# Designing a minibinder for Galdieria centromere protein S

The starting design was a helical, 65-residue minibinder set against centromere protein S from Galdieria.

Starting design: QISFFTKKDILLYFLYIFLNANGEEDEEVEEEVKRYSEDERRVLSMIIMIVVGDNDDVIDAAESA

Target: MADPPSQETDHLIEAFRYTVAKLFFQQAQKDNLQVDNKAIFVLSELLLGYIEILTTDLEAFCRHGKRTTITADDVLLCCRRNESLKEKMERFLRTVNPPPPPHSFSGKKGKNNCKSV

All structures and binding outcomes here were predicted, not measured.

The binder's first helix laid Leu11, Phe14 and Phe18 along the target helix spanning Leu12 to Leu23, while binder Lys7 and Lys8 formed salt bridges with target Glu52 and Glu8. Its third helix pressed Met46 and Ile50 into a hydrophobic surface around target Val75 and Met89. Each candidate changed binder residues in the baseline, the best design up to that point.

1. I2P + L12I + V43I was more likely to bind, by the model, and became the baseline. Binder Ile43 kept valine's contact with target Thr71 and also reached Ala72. Binder Pro2 made no lasting contact, and Ile12 still met target Leu12. The added packing may have helped, but no change was tested alone.

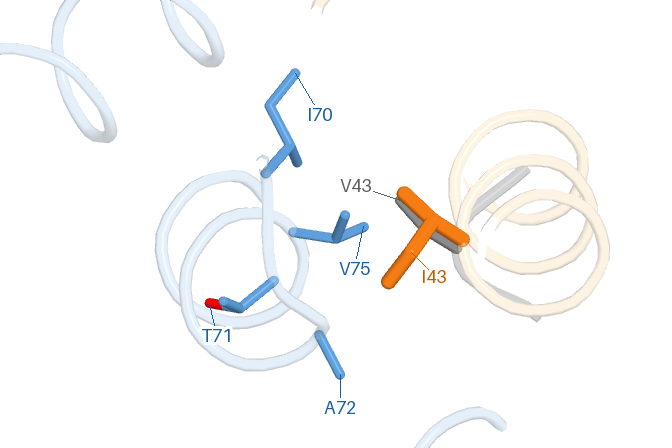
V43I beside target Thr71 and Ala72, with the old side chain gray, the new one orange and target residues blue. Here and below, any dashes link polar atoms that lie close in one sampled model; the discussion ignores those that don't recur across predictions.

2. V51T lowered the predicted likelihood of binding and was dropped. Threonine, like valine, lay against target Ile51, so the likely cost was a polar hydroxyl on a nonpolar surface.

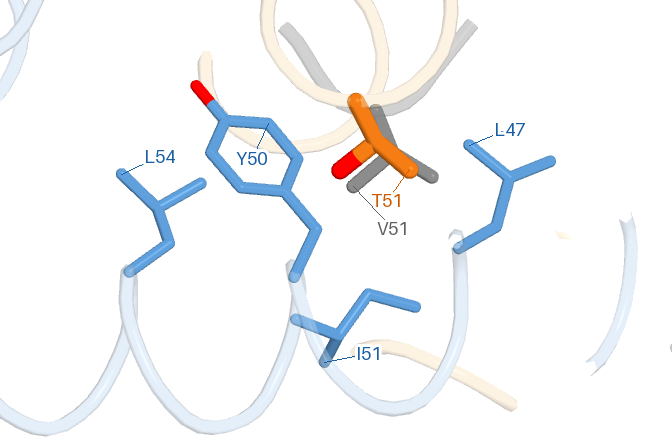
V51T near target Leu47, Tyr50, Ile51 and Leu54.

3. S3G left the modelled chance of binding about the same and was not kept. Either loop residue only grazed target Thr68, Thr69 and Ile70, suggesting that serine's side chain mattered little.

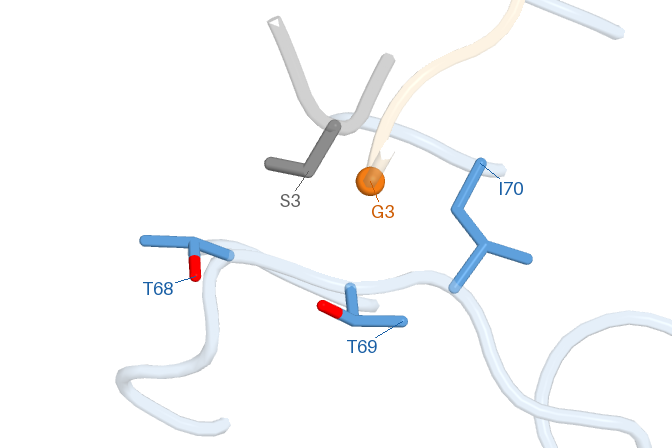
S3G beside target Thr68, Thr69 and Ile70.

4. F4Y + D54G made binding more likely in the model, and both changes were carried forward. Binder Tyr4 stayed against target Glu59, Cys62 and Ile70 but left Arg63. Binder Gly54 replaced aspartate's salt bridge to target Lys88 with a backbone hydrogen bond. Glycine's flexibility may suit this loop, though either change could explain the gain.

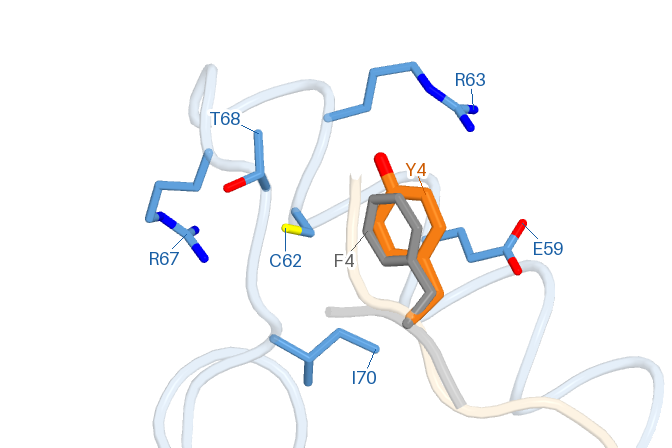
F4Y among target Glu59, Cys62, Arg63 and Ile70.

5. R42T + E63D was about as likely to bind, by the model, so the baseline stood. Binder Thr42 only brushed target Leu93 and Val96, where arginine had packed, while binder Asp63 kept the contact with target Phe92. Arginine's packing seemed dispensable.

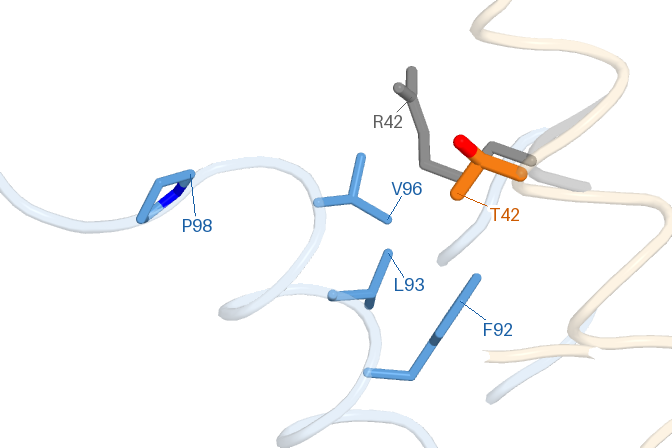
R42T near target Phe92, Leu93 and Val96.

6. I10F was less likely to bind, by the model, and was set aside. Isoleucine had touched target Ile51 and Thr55, whereas phenylalanine kept only Ile51, and binder Lys7 stopped packing against target Glu52. The rigid ring probably fitted this space less well.

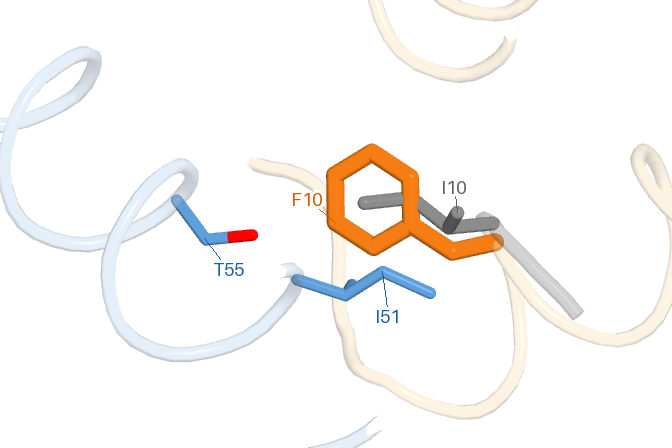
I10F beside target Ile51 and Thr55.

7. M49I raised the predicted likelihood of binding and entered the baseline. Methionine had rested on target Phe92, and isoleucine met Met89 as well. A compact, branched side chain seemed to fit this hydrophobic patch more snugly.

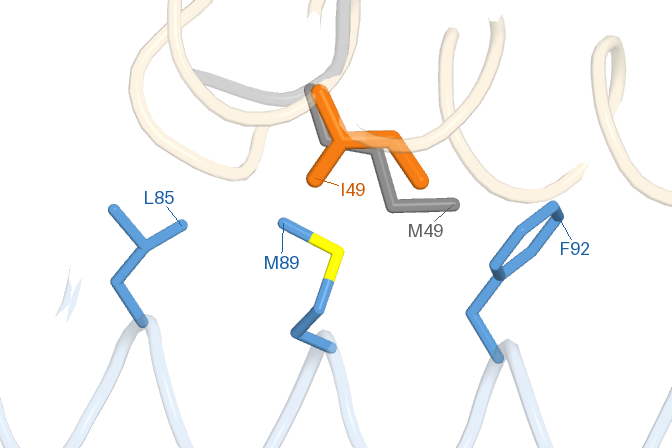
M49I near target Leu85, Met89 and Phe92.

8. Y4N + K7H made binding less likely in the model and was discarded. Binder Asn4 traded the ring's packing against target Glu59, Cys62 and Ile70 for hydrogen bonds to the backbone of Thr68 and Ile70. Binder His7, usually uncharged, lost the salt bridge to target Glu52. Either loss could have outweighed the new bonds.

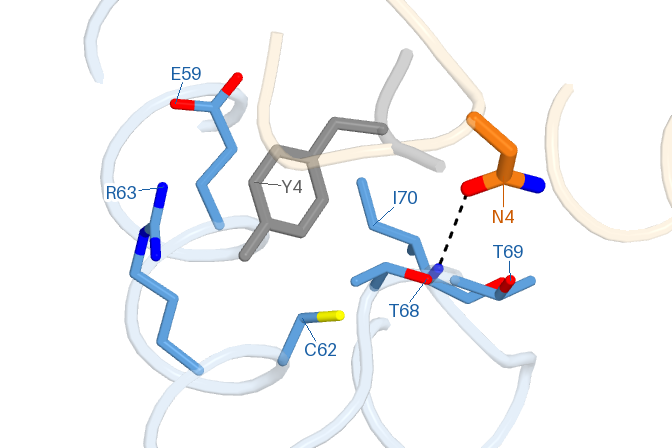
Y4N among target Glu59, Cys62, Thr68 and Ile70.

9. With K7R + F18Q, the model found binding more likely, giving a new baseline. Binder Arg7 preserved the salt bridge to target Glu52 and added packing against Ile51. Binder Gln18 held target Thr19 but gave up Lys22 and Leu23. Arginine's reach is a plausible cause, though it was not isolated.

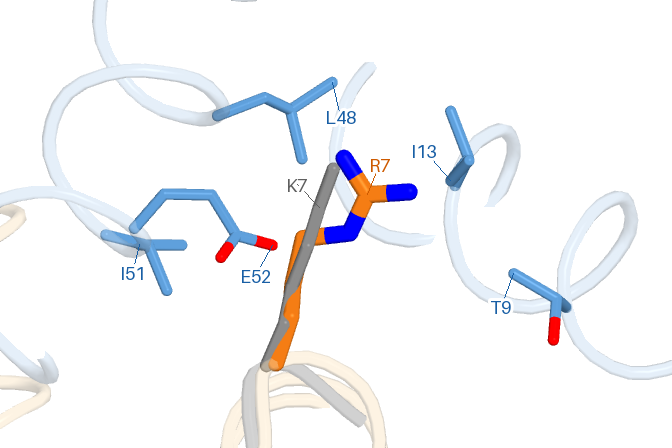
K7R near target Leu48, Ile51 and Glu52.

10. I49Y + V58A was far less likely to bind, by the model, and was dropped. Binder Tyr49 added target Lys88 to isoleucine's contacts, while binder Ala58 lost target Leu23. The binder's fourth helix also lost packing against target Lys88 and Phe92. Crowding by the ring or the shortened side chain may have unsettled that helix.

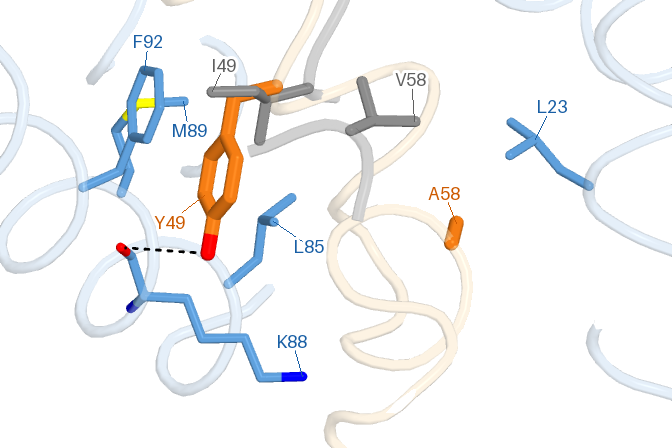
I49Y + V58A with target Leu23, Lys88, Met89 and Phe92.

11. I50F + E63D reduced the modelled chance of binding, and the baseline stayed. Binder Phe50 gained target Cys78 but lost Val75 and Met89, suggesting that a ring sat differently in this pocket. The shorter binder Asp63 kept target Thr95 but lost Phe92 and Val96, which may also have mattered.

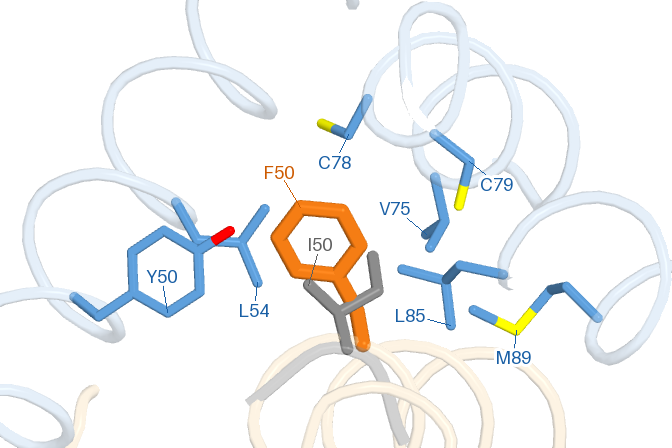
I50F among target Tyr50, Val75, Cys78 and Met89.

12. L11V + G53L + N55S made predicted binding much less likely and was not adopted. The smaller binder Val11 no longer reached target Leu48. In the binder's loop, Leu53 met target Leu85 and Lys88, and Ser55 met target Leu47, but Gly54 lost its hydrogen bond. Both thinner helix packing and a rearranged loop were possible causes.

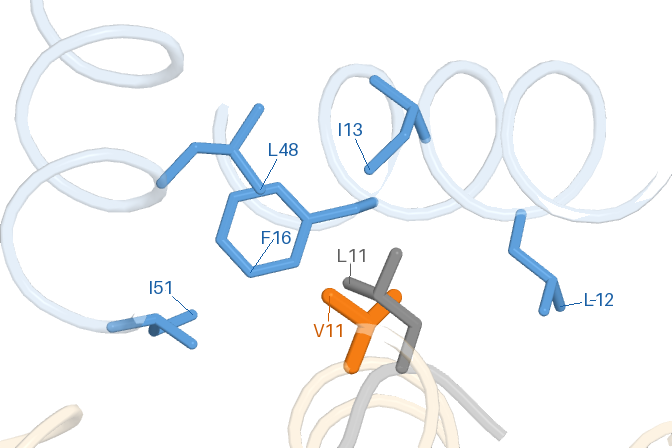
L11V near target Leu12, Phe16 and Leu48.

13. For R7L + I10H, the computed likelihood of binding fell sharply, and the baseline held. The binder shifted, its Leu7 lying against target Thr55, Leu58, Glu59 and Ile70 without the salt bridge to Glu52. Binder His10 lost target Ile51 and found no stable partner. The replaced residues had probably helped position the first helix.

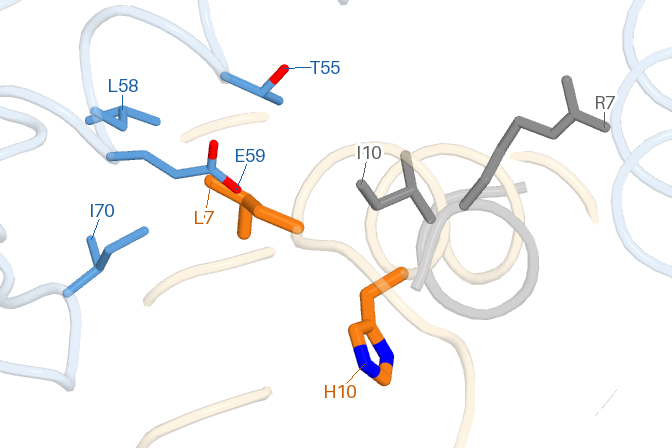
R7L + I10H near target Thr55, Leu58, Glu59 and Ile70, with the old binder laid onto the new pose.

14. I10M + G54V was much less likely to bind, by the model, and was set aside. Binder Met10 kept target Ile51 and added Thr55. Binder Val54 exchanged the hydrogen bond to target Lys88 for packing against Leu47 and Tyr50. Binder Arg7 and Leu11 also lost some packing, so either change may have disturbed the fit.

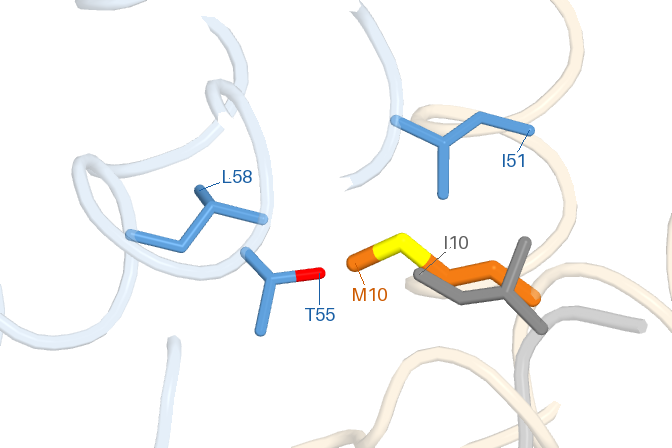
I10M beside target Ile51, Thr55 and Leu58.

15. S3W + N22E lowered the predicted chance of binding and was not kept. Binder Trp3 retained the backbone hydrogen bond to target Thr68 and added packing against Thr69, while binder Glu22 paired with target Lys22. However, binder Tyr4 lost target Cys62 and Ile70, perhaps displaced by its bulky neighbor.

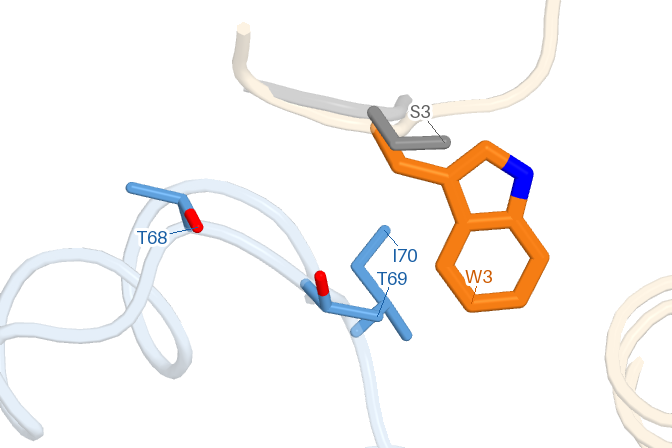
S3W beside target Thr68, Thr69 and Ile70.

16. L19K + R42S left the modelled likelihood of binding essentially unchanged, and the baseline remained. Binder position 19 had no persistent target contact either way. Binder Ser42 gave up packing against target Leu93 and Val96, again at little apparent cost.

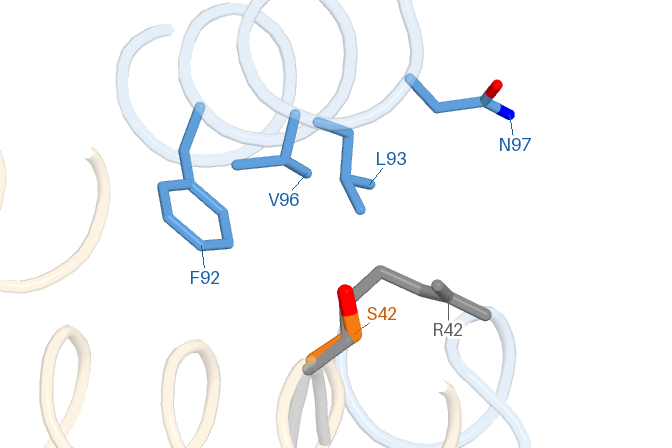
R42S near target Phe92, Leu93 and Val96.

17. T6S was about equally likely to bind, by the model, and was not carried forward. Neither loop residue held a target contact, which probably explains the tolerance.

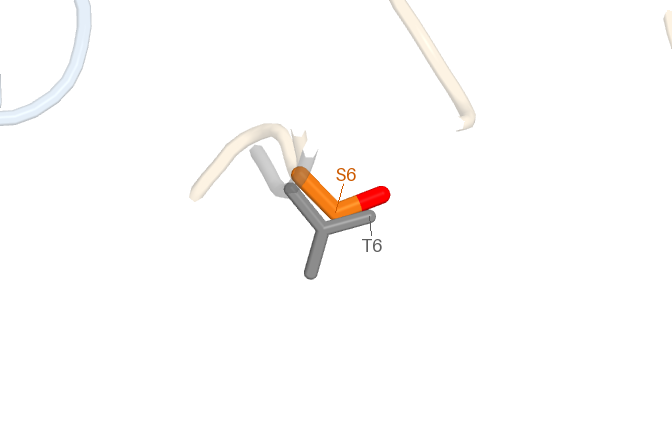
T6S, with no target residue close enough to be drawn.

18. D56E + E63F made binding far less likely in the model and was discarded. Binder Glu56 kept the salt bridge to target Lys88. Binder Phe63 left target Phe92, Thr95 and Val96 for Phe24, Gln27, Ala28 and Leu33. The ring may have drawn the fourth helix toward another hydrophobic patch, costing binder Gly54 its hydrogen bond.

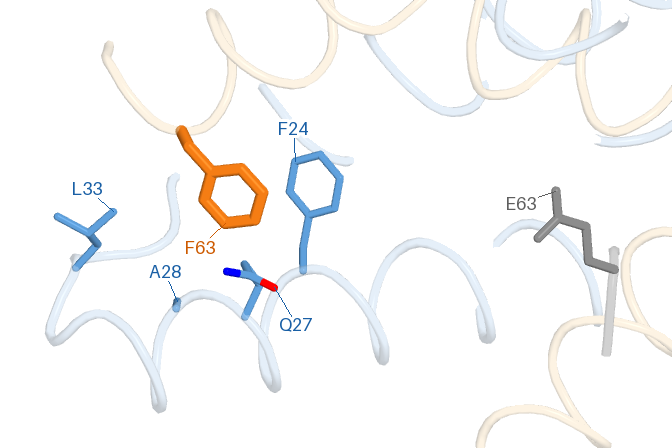
E63F among target Phe24, Gln27, Ala28 and Leu33, with the old binder laid onto the new pose.

19. F14A + I49F sharply cut the predicted likelihood of binding and was dropped. Binder Phe14 had covered target Phe16, Thr19 and Leu23, whereas alanine scarcely reached Phe16. Binder Phe49 added target Leu85 and Lys88, but binder Met46 lost target Phe92. A gap at one site and crowding at the other could both have contributed.

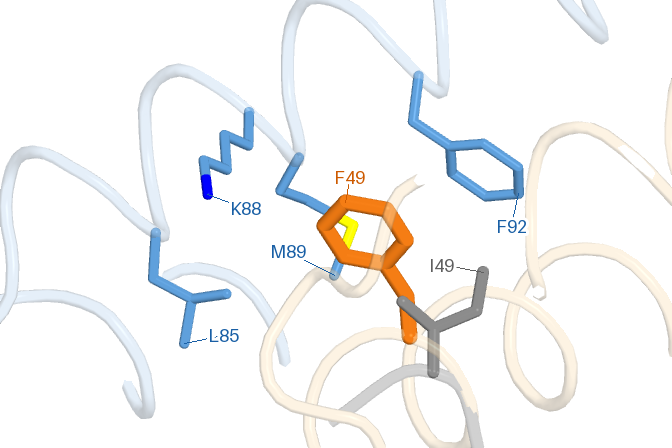
I49F near target Leu85, Lys88, Met89 and Phe92.

The best design was candidate 9, carrying I2P + F4Y + K7R + L12I + F18Q + V43I + M49I + D54G. By the model, it was far more likely to bind than the starting design, and its interface was predicted with confidence.

Final design: QPSYFTRKDILIYFLYIQLNANGEEDEEVEEEVKRYSEDERRILSMIIIIVVGGNDDVIDAAESA

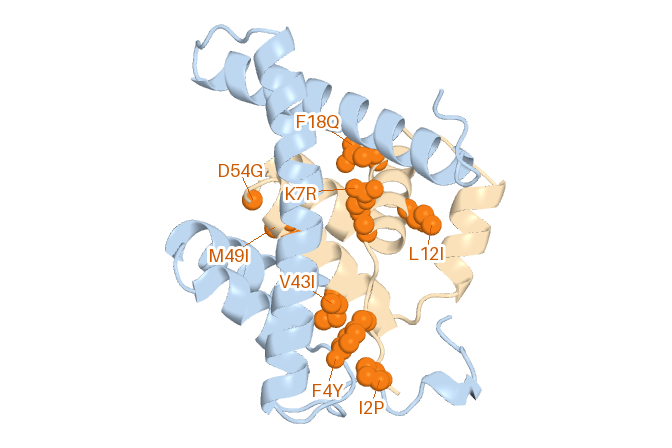
The final complex, with the target pale blue, the binder pale orange and side chains that differ from the start as orange spheres.

Against this target, the predictions favored two closely fitted hydrophobic helix faces. On the binder's first helix, that meant Ile10 against target Ile51, Leu11 and Phe14 around target Phe16, and a long, positive side chain at position 7 paired with target Glu52. On its third helix, it meant nonaromatic, nonpolar side chains at positions 43, 46, 47, 49, 50 and 51. Around these faces, the favored binder had an aromatic ring at position 4, glycine at 54, and a fourth helix resting on target Lys88 and Phe92.

The predictions tolerated smaller side chains at binder positions 3, 6 and 42, but disfavored phenylalanine at 10 and polar threonine at 51. Less certainly, because those changes came in groups, they argued against rings at binder positions 49, 50 and 63, tryptophan at 3, shrinking positions 11, 14 and 58, adding bulk at 53 and 54, and removing the positive charge at 7.